Mutating a nanobody against a bacterial nucleotidyltransferase

The target, a bacterial nucleotidyltransferase: MNERPTDFAGLLKQLLDTGVEFILVGGLAGNVHGAARATYDVDIVYRRTPDNLRRLTDALAPLQPYLRGAPPGLPFVLDVETLARGLNFTLRTTLGDLDLLGEVTGGGTFDALVSDTIGITLFGVECRCVSLETLIRLKQAAGRPKDLEALAELEAMYEEQDRA

The starting nanobody, numbered sequentially along its chain: EVQLVESGGGLVQPGRSLTLSCAASGFTPSVLGEGWYRQAPGKQRELVAAINPYGTNYADSVKGRFTISRDNAKNSIYLQMNSLRPEDTALYYCARALFDSDLNIKFVWGQGTQVTVSS

All structures here are computed, so every effect on binding is a prediction rather than a measurement.

What happens when the binder takes Ser30 to Glu, Gly33 to Tyr, Tyr54 to Ser and Leu103 to Phe? Predicted affinity falls, and the starting design remains the incumbent, the best so far. In CDR1, Glu30 gains a salt bridge with target Arg85, and Tyr33 hydrogen-bonds to the target backbone at Pro75 and Val77. In CDR2, however, Ser54 gives up the tyrosine's packing on target Val77 and its hydrogen bond to Asp79. In CDR3, Phe103 keeps the backbone bond to target Leu87 but stops packing against it. The losses may outweigh the gains, though no mutation can be singled out.

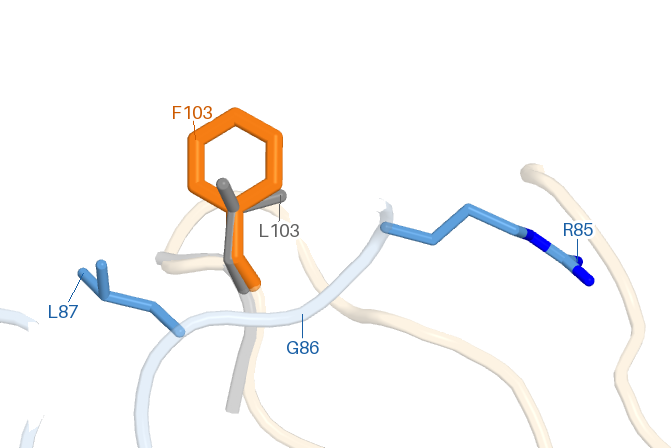
Binder Leu103 to Phe beside target Arg85, Gly86 and Leu87, with the old side chain gray, the new one orange and target residues blue. Only one of the repeated predictions is pictured each time, with dashes for its possible hydrogen bonds; the text counts only contacts that most of the models share.

How does the binder fare with Gly35 to Asp, Tyr54 to Phe, Phe99 to Gly and Phe107 to Pro? The calculation strongly disfavors this mutant and cannot place it reliably on the target. In the incumbent's CDR3, Phe99 lies against target Arg85, Gly86 and Phe89, while Phe107 covers target Leu67 and Gly69 through Pro71. Removing both rings plausibly strips away much of the packing. The mutant also lacks the hydroxyl that bonded to target Asp79, and adds a charge where Gly35 grazed the target's nonpolar Leu74.

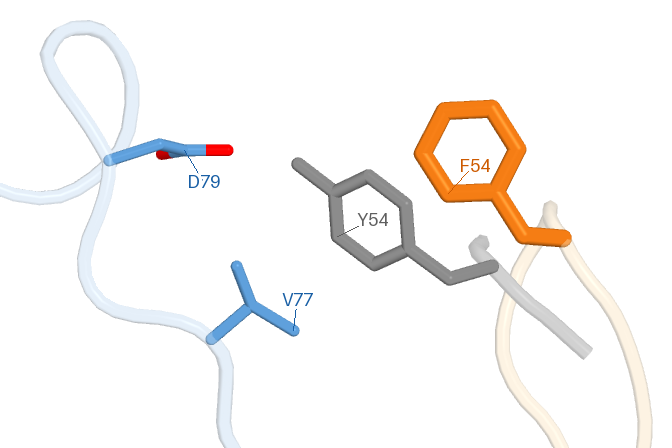
Binder Tyr54 to Phe, overlaid on the incumbent's pose, with target Val77 and Asp79.

What does Phe99 to Tyr do on its own? Predicted affinity is much lower. The binder's ring still meets target Arg85, Gly86 and Phe89, and its new hydroxyl bonds to the backbone of target Thr82, but binder Val31 loses its backbone hydrogen bond to Arg85. The site may be too snug to take an extra polar atom without disturbing its neighbors.

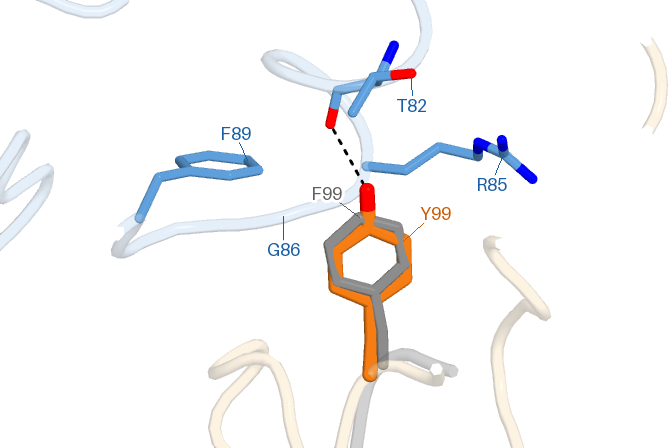
Binder Phe99 to Tyr with target Thr82, Arg85, Gly86 and Phe89.

And Pro53 to Gln, in the binder's CDR2? This is expected to enhance affinity, and the mutant becomes the incumbent. Proline had no lasting contact with the target, and glutamine only brushes target Asp79, so contacts do not explain the gain. Releasing proline's backbone constraint might let the loop settle better.

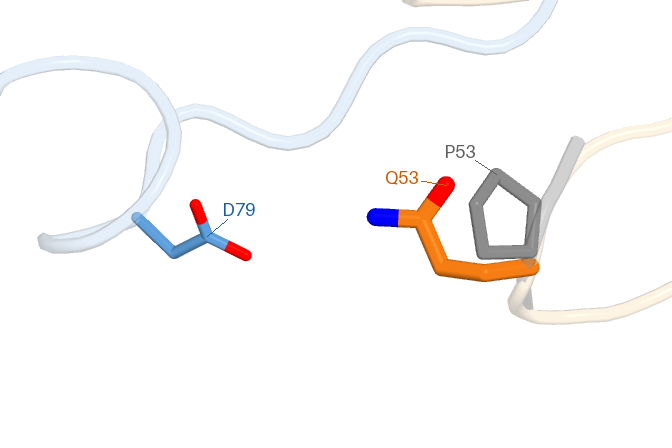
Binder Pro53 to Gln near target Asp79.

What follows from Glu34 to Asn, Ala50 to Leu, Leu103 to Tyr and Asn104 to Leu in the binder? Together they are predicted to destabilize the complex severely and are dropped. No dependable pose emerges, leaving only the old contacts as clues. Ala50 sat against target Pro75, where leucine may be too bulky, and Asn104 made a hydrogen bond to target Asn88 that a leucine side chain cannot supply.

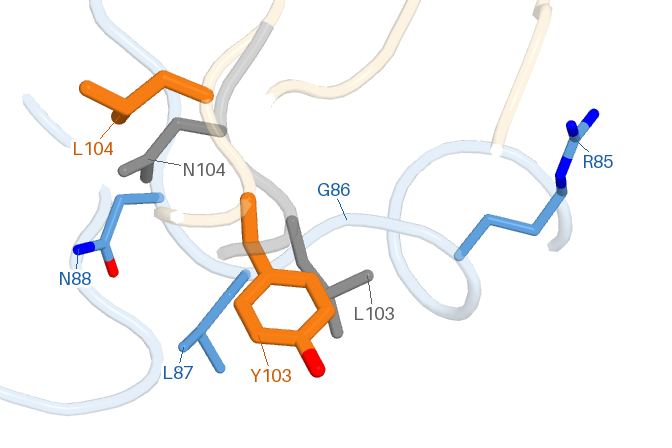
Binder Leu103 to Tyr and Asn104 to Leu with target Arg85 through Asn88.

How does Phe107 to Ile affect the binder? Predicted affinity is lower, so phenylalanine stays. Isoleucine still touches target Ala70 and Pro71 but no longer reaches Leu67 or Gly69, and binder Ala95 loses contact with Pro71. Binder Tyr37 gains a bond to the backbone of target Leu74, apparently too little to compensate. A broad ring seems to span this target loop better than a shorter, branched chain.

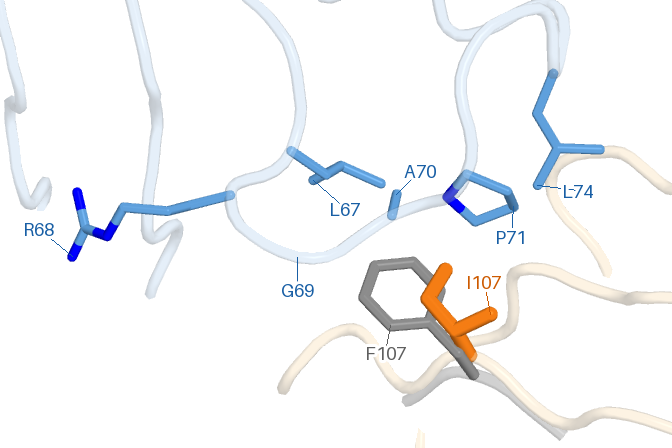
Binder Phe107 to Ile with target Leu67 through Pro71 and Leu74.

What about Ser30 to Asp, in the binder's CDR1? Predicted affinity is essentially unchanged, and the incumbent stands. A glancing contact with target Arg85 becomes a salt bridge, while binder Asn52 and Asn57 gain bonds to the target backbone at Pro75 and Gly73. These polar contacts may only repay the cost of shedding water.

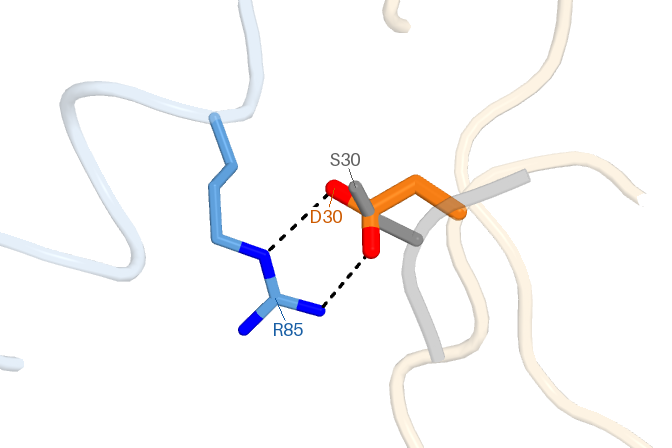
Binder Ser30 to Asp beside target Arg85.

What is the effect of Asn57 to Lys, in the binder's CDR2? Predicted affinity rises, and Lys57 joins Gln53 in the incumbent. Asparagine hardly reached target Gly73, whereas lysine hydrogen-bonds to its backbone and rests against target Pro75. Lysine's length probably suits this loop, offering an amine to a carbonyl and a hydrocarbon stem to the proline ring.

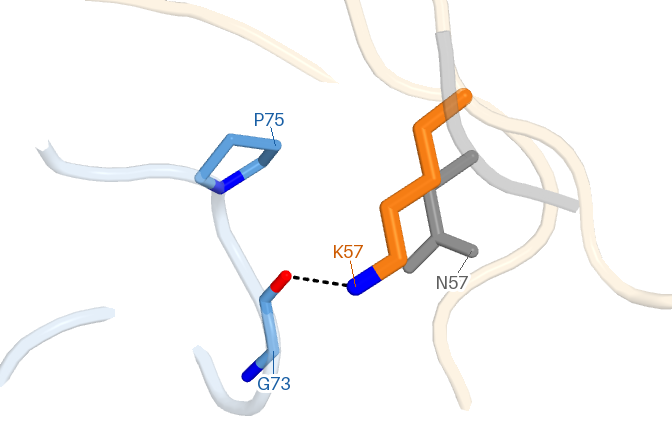
Binder Asn57 to Lys with target Gly73 and Pro75.

How do Ser30 to Tyr, Leu32 to Glu, Gly33 to Leu and Leu103 to Trp act together? They are expected to reduce the binder's affinity sharply, and none is kept. Tyr30 trades a hydrogen bond to target Arg85 for packing, and Glu32 leaves target Phe76 for polar contacts with Thr82 and Arg85. Leu33 meets target Leu74 and Phe76, while Trp103 shifts its packing from target Leu87 toward Arg85. Meanwhile binder Val31 loses its bond to Arg85, and binder Tyr37 and Ala95 lose packing on target Pro72 and Pro71. The added bulk may push the binder out of position.

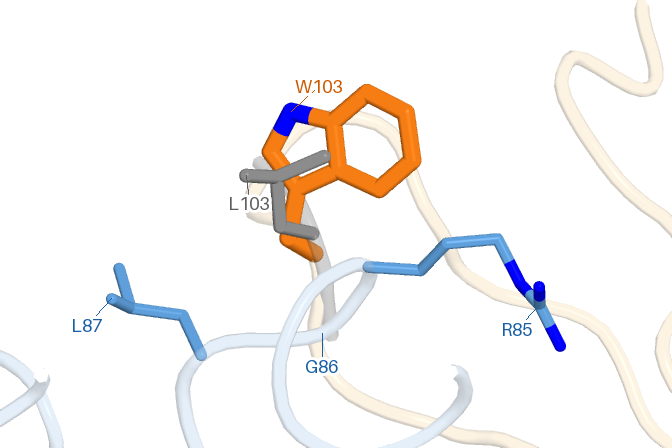
Binder Leu103 to Trp with target Arg85, Gly86 and Leu87.

What if the binder carries Gly35 to Phe, Tyr54 to His, Ile105 to Val and Phe107 to Ile? Predicted affinity falls steeply, leaving the incumbent in place. Phe35 gains packing on target Leu74 and Val105 retains its partners, but His54 lacks the bond to target Asp79, and Ile107 holds only target Pro71. Binder Tyr37 and Lys57 also lose bonds to the target backbone. Ile107 probably contributes, since it was disfavored alone.

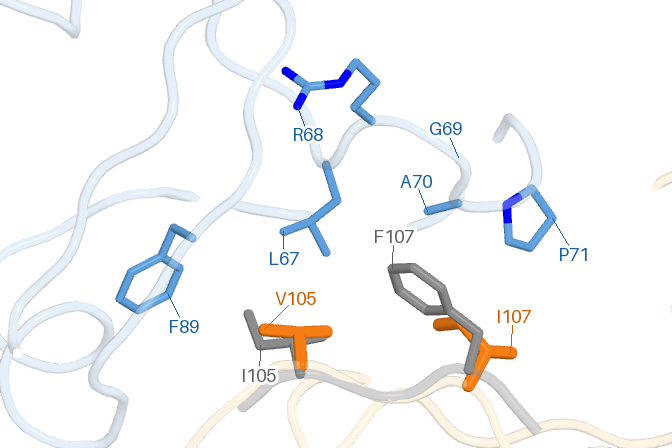
Binder Phe107 to Ile and Ile105 to Val with target Leu67 through Pro71 and Phe89.

Where does Phe99 to Gln leave the binder? Its predicted affinity is far lower, and the mutation is discarded. Glutamine lies against target Leu87 instead of Arg85, Gly86 and Phe89. Binder Phe27 picks up contact with Arg85, but binder Val31 again loses its bond there. Taken with the tyrosine mutant, this suggests that the site prefers a wholly nonpolar ring.

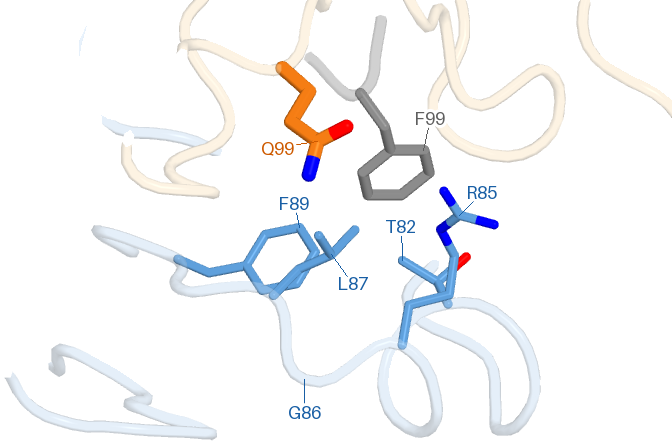
Binder Phe99 to Gln with target Thr82, Arg85, Gly86, Leu87 and Phe89.

What comes of Val31 to Tyr, Leu32 to Tyr, Tyr54 to Lys and Phe99 to Thr in the binder? The set is heavily disfavored by the calculation and is not kept. Tyr32 gains bonds to the target backbone at Arg85 and Gly86, and Lys54 forms a salt bridge with target Asp79 while leaving Val77. Yet Tyr31 loses the backbone bond to Arg85, and Thr99 makes no consistent target contact. Losing Phe99 is a likely cause, given the single mutants there.

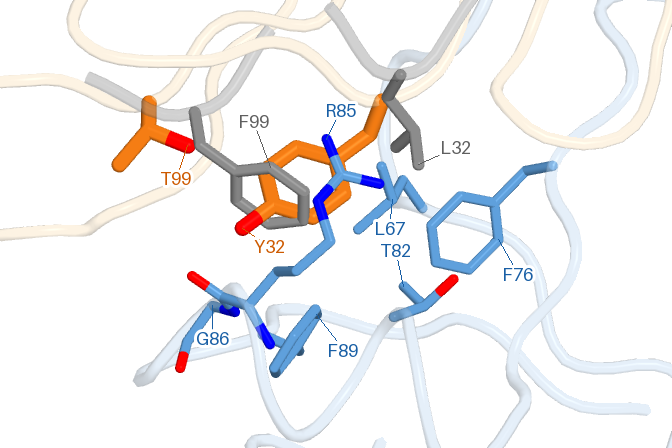
Binder Leu32 to Tyr and Phe99 to Thr with target Leu67, Phe76, Thr82, Arg85, Gly86 and Phe89.

How does the binder respond to Gln53 to Tyr? Predicted affinity holds about level, so glutamine stays. In the current incumbent Gln53 hydrogen-bonds to target Glu81, which tyrosine merely skims. That bond seems to matter little, consistent with the earlier gain coming from the removal of proline.

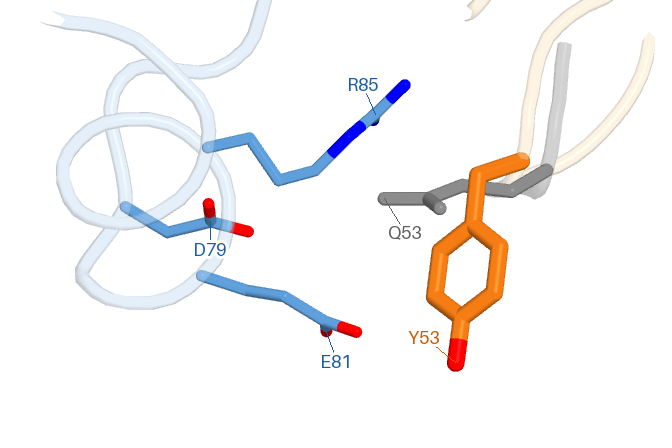
Binder Gln53 to Tyr with target Asp79, Glu81 and Arg85.

And Ile105 to Val alone, in the binder's CDR3? The calculation shows no clear preference, and isoleucine is retained. Both side chains nestle against target Leu67 and Phe89, so this hydrophobic patch apparently tolerates the loss of one carbon.

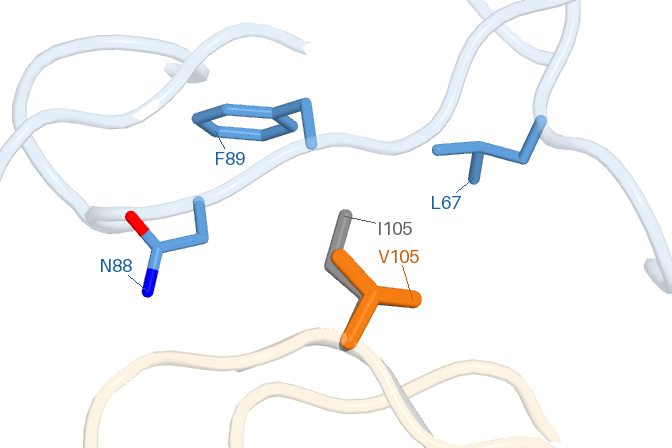
Binder Ile105 to Val with target Leu67, Asn88 and Phe89.

What happens with Gly33 to Ala, Glu34 to Asp, Asn52 to Asp and Leu103 to Gly in the binder? They are predicted to stabilize the complex, and all four enter the incumbent. Ala33 and Asp52 turn faint contacts into packing on target Leu74 and Pro75 respectively, although binder Lys57 no longer rests on Pro75. Asp34 stays marginal, as glutamate was. Gly103 gives up side-chain packing but bonds backbone to backbone with target Asn88 as well as Leu87. Glycine's flexibility may ease pairing with the target strand, though its contribution is not isolated.

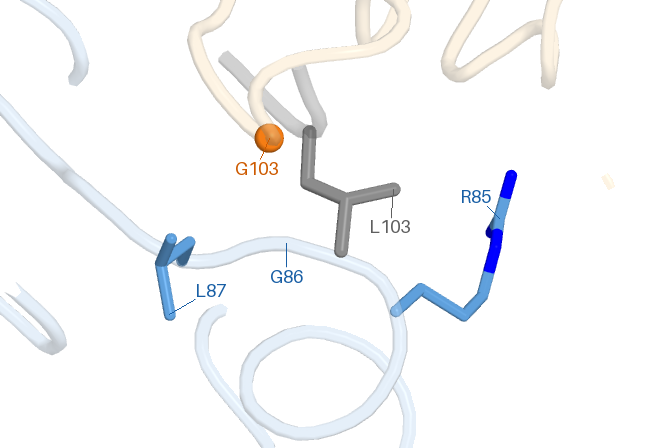
Binder Leu103 to Gly with target Arg85, Gly86 and Leu87.

The best design overall carries Ala33, Asp34, Asp52, Gln53, Lys57 and Gly103, and its predicted affinity is much higher than that of the start. Its sequence: EVQLVESGGGLVQPGRSLTLSCAASGFTPSVLADGWYRQAPGKQRELVAAIDQYGTKYADSVKGRFTISRDNAKNSIYLQMNSLRPEDTALYYCARALFDSDGNIKFVWGQGTQVTVSS

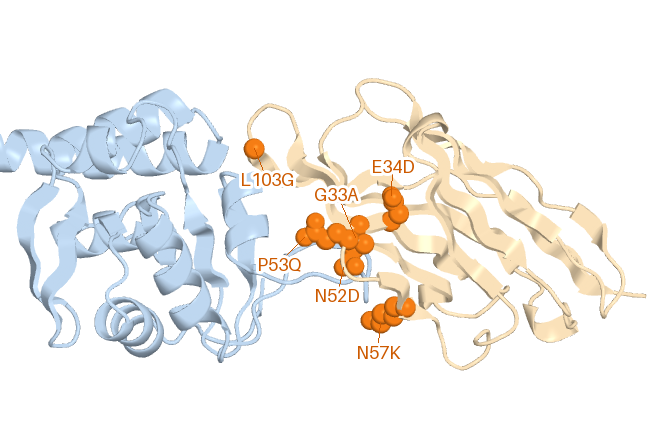
The final complex, with the target pale blue, the binder pale orange and side chains that differ from the start as orange spheres.

What does this target want from a binder? The predictions favor nonpolar packing from CDR3: phenylalanine at 99 against target Arg85, Gly86 and Phe89, phenylalanine at 107 across target Leu67 to Pro71, and isoleucine or valine at 105. Along the target's proline-rich loop, favored designs keep framework Tyr37, Leu47 and Trp109, and benefit from Lys57 reaching the backbone. Position 53 does better with glutamine or tyrosine than with proline.

Less certainly, since they changed only in groups, the predictions favor Tyr54 against target Val77 and Asp79, Val31 bonding to target Arg85, small residues at 33, 50 and 103, and Asn104 facing target Asn88. They argue against adding polarity at 99, shrinking 107, or crowding several large side chains into the interface, and a new salt bridge alone is no assurance of higher predicted affinity.